The target is YabP, a sporulation protein from Bacilli.

Target sequence: MTIHQESARYTISSGDHLVTVRNRKRMDMTSVKSIERFDQEEFYVNTSQGHLLIRGEELRIVHLDVDKGLLTLEGEVKQFQYDESESGLSKSFLHKLFG

The binder is a helical miniprotein of 94 residues.

Starting sequence: SEERRIVREMRRRIVEAVQAAGGDEAALRASLRRIFEEYAAELGAKGVDPEQVEIMFQVVELQLKNGDFNPDDPRAMRLVDNVLDQFIREALAQ

Predicted structure:
């Protein structure tokens, strides 16, 4: 058994949102509320910390636990970012700049 | 994608089945079972293995739970969960 496989290192509290990316080939996440859209090149996932946009190639779900909000996907992960485009602050800020 | 289409269509049909049942739980169970059977058969004919079918149906379950039903009245969603769990165990877990 190796140190990085100890459960205590990866223990989270309920409500925490954790994302683990392994070798850009596997992505595990917690606190998933919904999967808004998905295909082999893009996932749009609603999480407790906002919408997460994932882009890549040959992406597929390999595990989903609806009750625990756990999602695992595999493929080639190219980019992931939290989408804040619907924030009222962002819209208001842009209005001030261009208004 | 074909997967996005099937998930979107299945979600819509389940919502429609809940509305059409009007509180008749037996009618709703039958409609839900038929919906699951139809899409499982379509996916199976396309070569999707049972584990992937289960995952796709769980995506639909998650979307319904968090977007389509009144959270203050959980009866329809509970029935959807129960019928799906039963279907997965009886039809897909072979």
């Amino acid at each position: 058994m190796t140190i990085h496989q100890e459960s205590a290192r990866y223990t989270i509290s309920s409500g925490d949102h954790l994302v683990t990316v392994r070798n850009r080939k596997r992505m595990d996440m917690t606190s998933v509320k919904s999967i808004e859209r998905f295909d082999q090149e893009e996932f749009y996932v609603n999480t407790s910390q906002g919408h997460l946009l994932i882009r890549g190639e040959e992406l597929r779900i390999v595990h989903l636990d609806v009750d625990k909000g756990l999602l695992t996907l595999e493929g080639e992960v190219k980019q992931f970012q939290y989408d804040e485009s619907e924030s009222g602050l962002s819209k208001s800020f842009l209005h001030k700049l261009f208004g | 994608s074909e997967e996005r289409r099937i998930v979107r269509e299945m979600r819509r049909r389940i919502v429609e089945a809940v509305q059409a049942a009007g509180g008749d739980e037996a009618a709703l169970r039958a409609s839900l079972r038929r919906i699951f059977e139809e899409y499982a058969a379509e996916l199976g004919a396309k070569g999707v293995d049972p584990e992937q079918v289960e995952i796709m149906f769980q995506v639909v379950e998650l979307q319904l739970k968090n977007g389509d039903f009144n959270p203050d009245d959980p009866r329809a969603m509970r029935l959807v969960d129960n019928v799906l769990d039963q279907f997965i165990r009886e039809a897909l877990a072979q």

The site consists of two stretches of the target, V32 to D39 and R60 to D67, both mostly strand. They offer hydrophobic side chains (I35, F38, I61, V62, L64, V66), accessible backbone and several charges. The binder meets them with helices 1 and 3.

All structures and effects on binding described here come from computation, not experiment. Each variant is made from and compared with the parent sequence, meaning the best design so far. Changes are always in the binder.

What does E61Y + Q63M do, given that E61 rests against target V66 and Q63 hydrogen-bonds to the backbone of target I35?

Result: The variant ranks worse and cannot be placed reliably on the target. Methionine lacks glutamine's hydrogen-bonding amide, a plausible cost, though the tyrosine may also contribute.

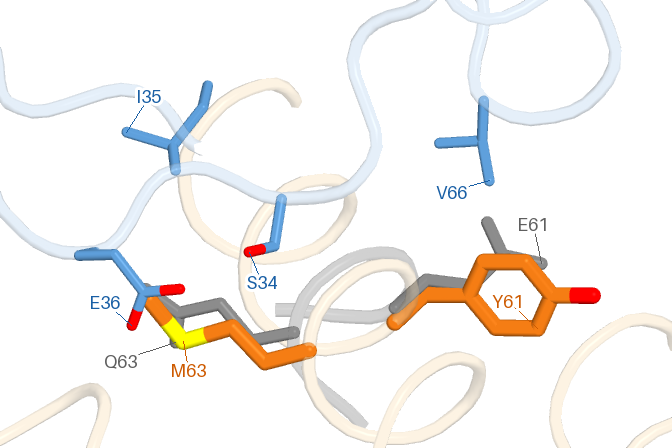
Q63M and E61Y near target S34, I35, E36 and V66, with old side chains gray, new ones orange and target residues blue. Dashes in these pictures mark polar contacts in a single prediction; the description keeps to bonds found in a majority of the models.

How does E3F + Q52I fare, when E3 lies against target F38 and Q52 hydrogen-bonds to the backbone of target I61?

Result: It scores below the parent sequence, with an uncertain binding mode. Isoleucine cannot make a side-chain hydrogen bond, but neither change is tested alone.

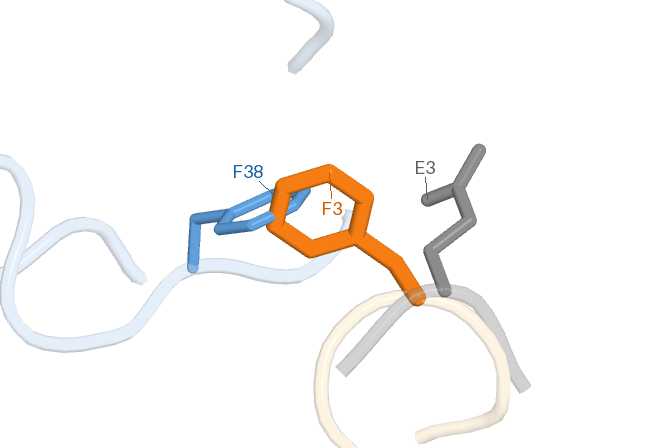
E3F beside target F38, with the variant laid onto the earlier design's pose.

What follows from Q58K + A91V, where Q58 touches target L64 and V66, and A91 in helix 4 has no lasting target contact?

Result: The pair is predicted to be beneficial and joins the parent sequence. K58 keeps both contacts, probably through its long hydrocarbon stem, while V91 stays off the target. The contacts do not explain the gain.

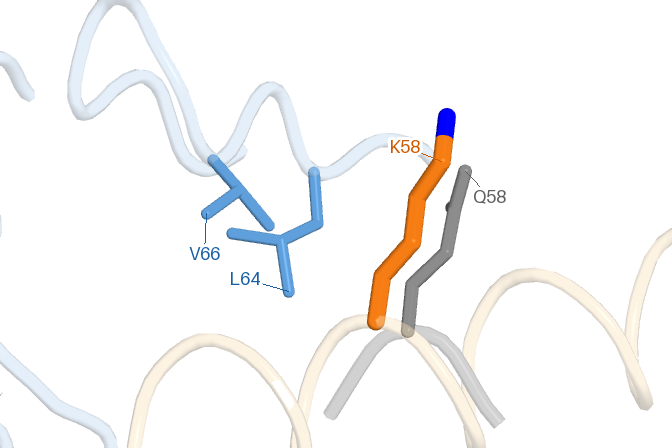
Q58K beside target L64 and V66.

N66, late in helix 3, leans on target K33. What happens with N66I?

Result: The variant ranks far worse, and no dependable complex emerges. A branched hydrophobe may be a poor substitute for an amide that, in the starting design, also bonds to the backbone of target K33.

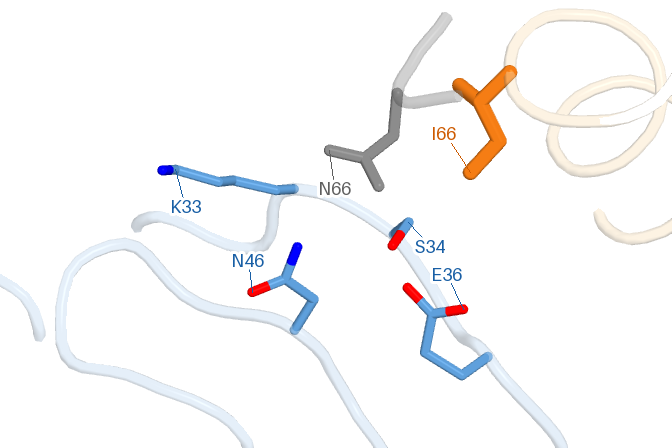
N66I among target K33, S34, E36 and N46.

What about E3D + Q63T, which shortens one side chain touching target F38 and another bonded to the backbone of target I35?

Result: The combination is computed to be unfavorable. D3 only grazes target F38, T63 has no steady partner, and binder D81 comes near the like-charged target D67. Lost reach is a likely cause.

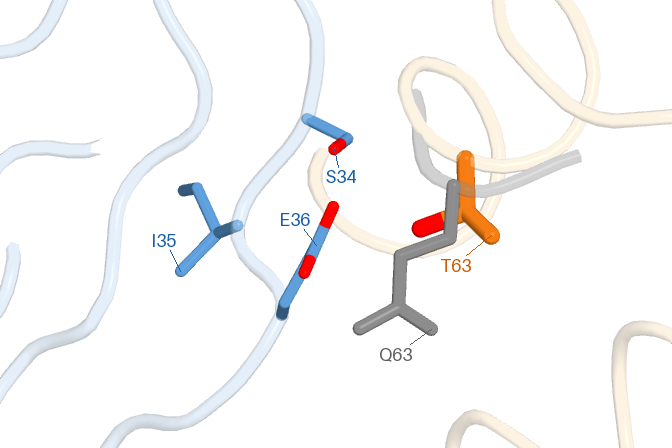
Q63T beside target S34, I35 and E36.

V7 contacts target F38, and K58 lies across target L64 and V66. How does V7I + K58V compare?

Result: It scores far below the parent sequence, with no trustworthy placement. Valine is shorter than lysine and less suited to a helix, while isoleucine might crowd target F38. Either could matter.

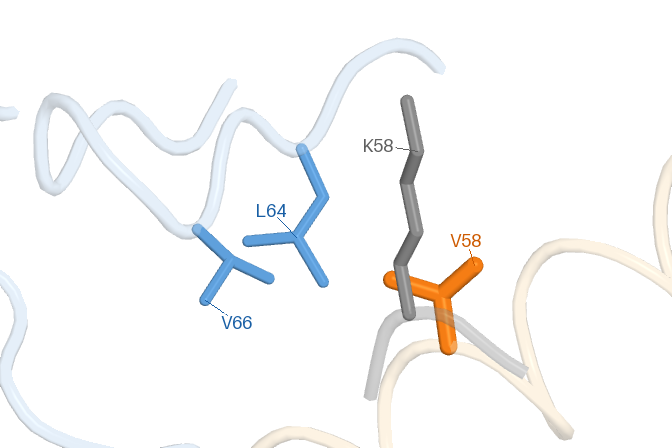
K58V beside target L64 and V66.

What does N66L do at the position that meets target K33?

Result: It is predicted to be strongly deleterious, leaving the binder's position unresolved. Leucine suits helices and is close to asparagine in shape, which points to the missing polar amide as the problem.

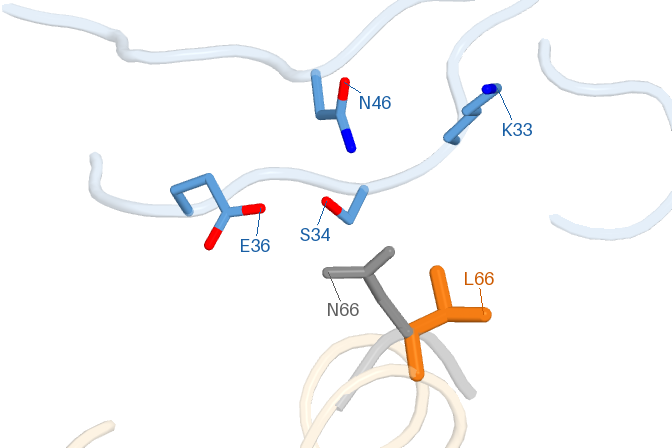
N66L among target K33, S34, E36 and N46.

S1 brushes target F38 and D39, while L62 nestles among target K33, S34, I35, L64 and V66. What comes of S1M + L62F?

Result: The variant ranks far worse and has no reliable docked arrangement. L62 bridges both stretches of the site, so a rigid ring there is a plausible culprit, though it is not isolated.

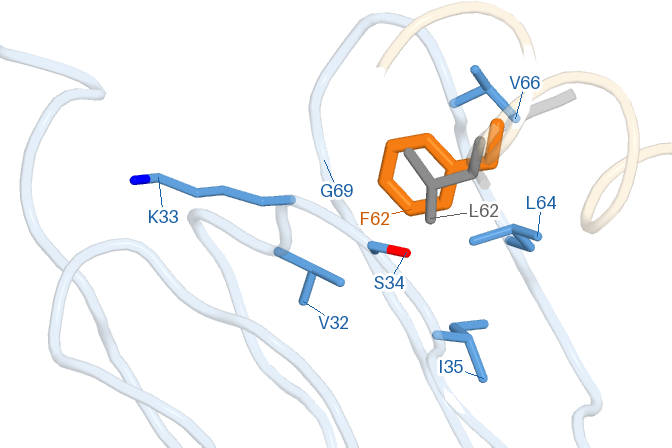
L62F surrounded by target V32 to I35, L64 and V66.

How does V7K + K65R fare, given that V7 touches target F38 and K65 forms a salt bridge with target D67?

Result: The pair is computed to be highly unfavorable, and its contacts are uncertain. Arginine preserves the positive charge, so suspicion falls more on the lysine replacing a small hydrophobe beside target F38.

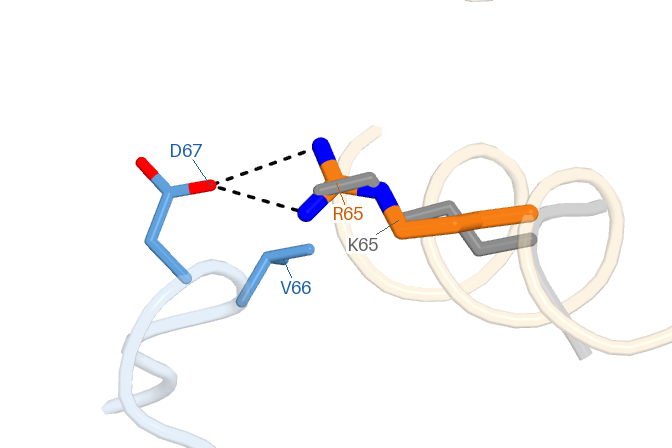
K65R near target V66 and D67.

What happens with N66L + G67K, where N66 contacts target K33 and G67 has no regular target partner?

Result: The variant scores far below the parent sequence, again without a credible complex. N66L alone already carries a large penalty, and the lysine does not rescue it.

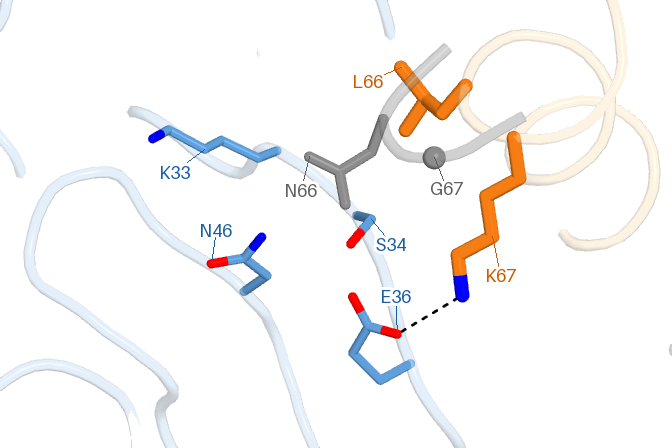
N66L and G67K near target K33, S34, E36 and N46.

K58 spans target L64 and V66. What is the effect of K58T?

Result: The variant ranks worse. T58 reaches only target L64, and binder I55, V59 and E61 lose their contacts with target V62, L64 and V66, respectively. New contacts with target D39 and the E36 backbone do not compensate. The short, branched threonine may shift how helix 3 sits.

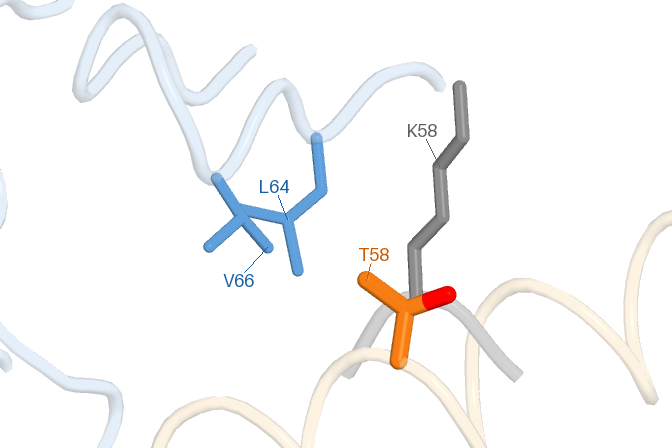
K58T beside target L64 and V66.

What about Q52H + L62F, with Q52 now just grazing target I61 and L62 seated between target I35, L64 and their neighbors?

Result: The pair is predicted to be strongly deleterious. H52 has no steady contact. F62 adds target V32, but binder R4, V59 and E61 come away from target F38, L64 and V66, respectively. The larger ring may prop the interface apart.

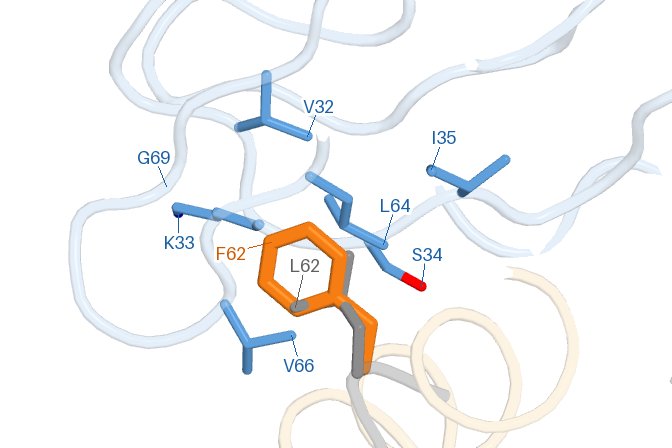
L62F among target V32 to I35, L64, V66 and G69.

What does L62D do, replacing the leucine that touches target K33, S34, I35, L64 and V66?

Result: It scores far below the parent sequence, and no convincing complex forms. Aspartate is short and charged, so it probably both gives up hydrophobic packing and pays for shedding water beside target I35, L64 and V66.

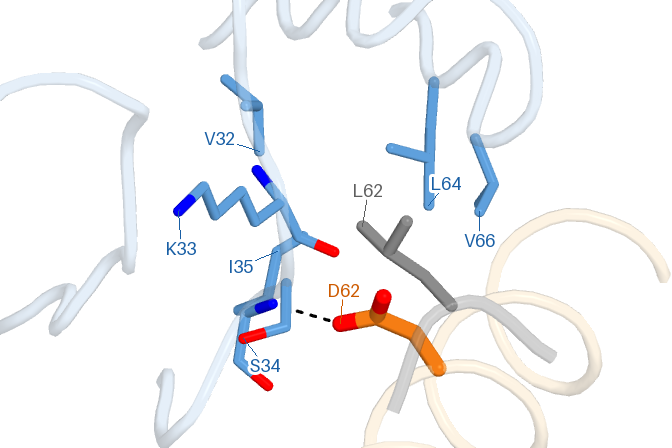
L62D among target V32 to I35, L64 and V66.

N66 rests on target K33, whereas V91 lies outside the interface. How does N66V + V91G do?

Result: It ranks far worse. V66 of the binder hardly reaches target K33, and binder R4, V59 and E61 again lose packing, although Q63 gains a bond to the target E36 backbone. Losing the amide probably hurts, and glycine may also destabilize helix 4.

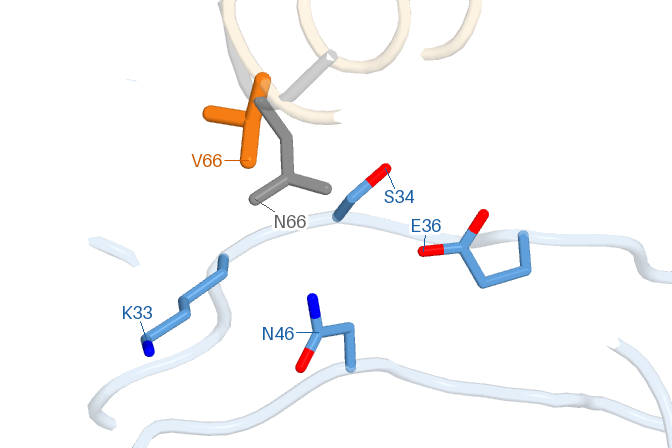
N66V near target K33, S34, E36 and N46.

R4 in helix 1 touches target F38, forms a salt bridge with target D39 and sits close to the like-charged target R37. What comes of R4F?

Result: The change is computed to be favorable and enters the parent sequence. F4 lies against target E36, R37 and F38. Binder S1 gains a hydrogen bond to the target F38 backbone and a contact with target D39, while K58 leaves target V66 and binder D81 nears target D67. Broader packing and relief from repulsion by target R37 seem to outweigh the lost salt bridge.

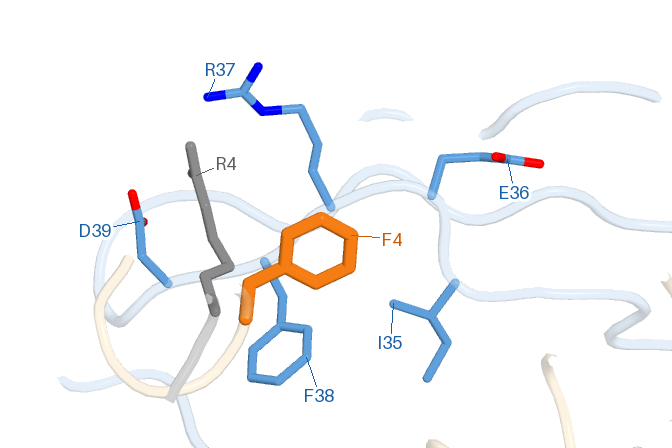
R4F alongside target I35 to D39.

How does I55E + K58Y compare, where I55 covers target I61 and V62, and K58 meets target L64?

Result: The variant ranks far worse. E55 keeps both contacts and adds target H63 and a bond to the target L64 backbone. Y58 reaches target L64 and V66, but binder L62 loses target I35. Placing a charge on a hydrophobic patch may cost more than the added contacts return, though the tyrosine could share the blame.

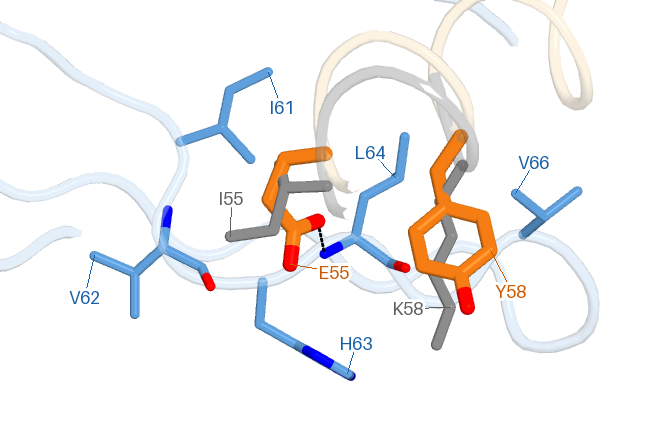
I55E and K58Y beside target I61 to L64 and V66.

S1 bonds to the backbone of target F38 and touches target D39, while Q52 skims target I61. What follows from S1L + Q52W?

Result: The pair is computed to be highly unfavorable. L1 retains target D39 but not the hydrogen bond. W52 settles against target I61, while K58 parts from target L64. The missing serine hydroxyl or the bulk of tryptophan could be responsible.

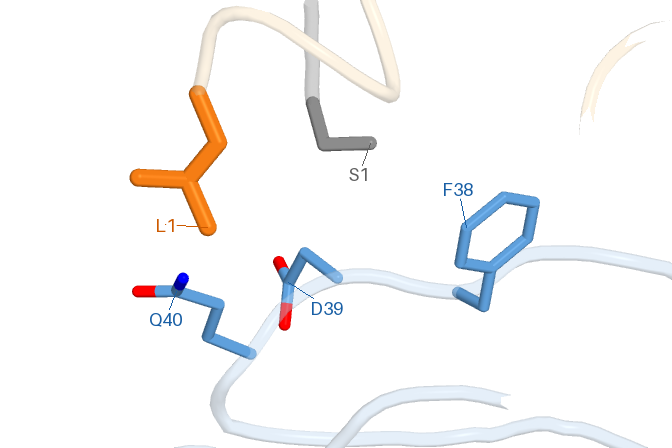
S1L near target F38, D39 and Q40.

What happens with F4A + Q52H, given that F4 spans target E36, R37 and F38, and Q52 lightly brushes target I61?

Result: It scores far below the parent sequence. A4 scarcely reaches target F38, H52 finds no steady partner, and binder S1 loses its contacts with target F38 and D39. This suggests that the ring anchors the start of helix 1, although the histidine may contribute to the drop.

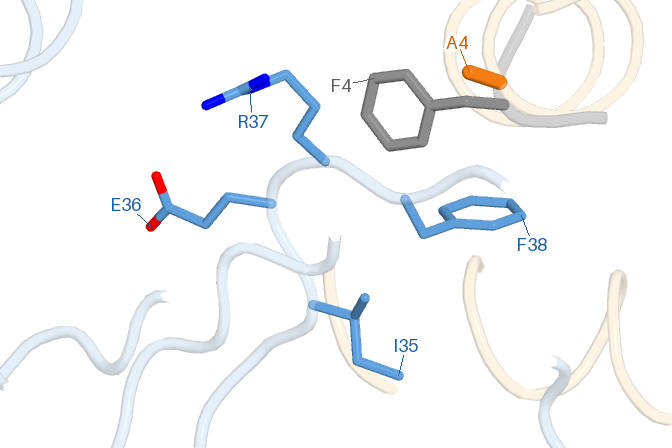
F4A alongside target I35 to F38.

Q63 touches target I35 and bonds to its backbone, while D73 sits in a binder loop with no lasting target contact. How does Q63N + D73A fare?

Result: The variant ranks better and becomes the parent sequence. N63 keeps the backbone bond and rests against target S34, K58 regains target V66, and A73 stays off the target. The shorter amide may seat helix 3 more snugly, but removing the loop's negative charge could also help.

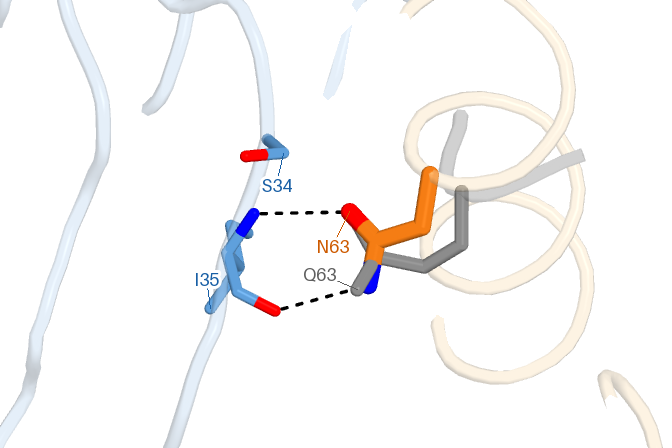
Q63N beside target S34 and I35.

Which design is best overall? It is the one carrying R4F + Q58K + Q63N + D73A + A91V, which ranks far better than the start and has a confidently predicted interface.

Final sequence: SEEFRIVREMRRRIVEAVQAAGGDEAALRASLRRIFEEYAAELGAKGVDPEQVEIMFKVVELNLKNGDFNPDAPRAMRLVDNVLDQFIREVLAQ

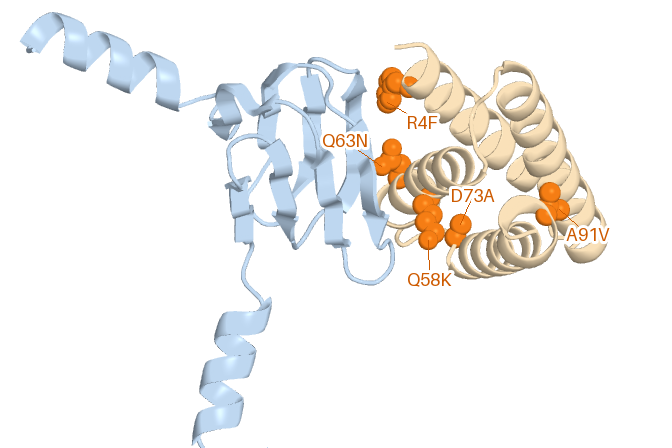
The final complex, with the target pale blue, the binder pale orange and the side chains that differ from the start as orange spheres.

What does this target want from a binder? The predictions favor a hydrophobic stripe on helix 3, with I55, V59 and L62 covering target I35, I61, V62, L64 and V66. Leucine suits position 62, where variants with aspartate or phenylalanine rank far worse. Beside this stripe, they favor the amides N63 and N66, bonded to the backbone of target I35 and K33, and a long lysine at 58 over short, branched residues. Binder K65 pairs with target D67, though its contribution is never isolated.

Around target F38, the predictions favor an aromatic ring at binder position 4 over arginine, with S1, E3 and V7 retained nearby. The main things to avoid are hydrophobes in place of N66, charge or extra bulk within the stripe, and a positive charge next to target R37.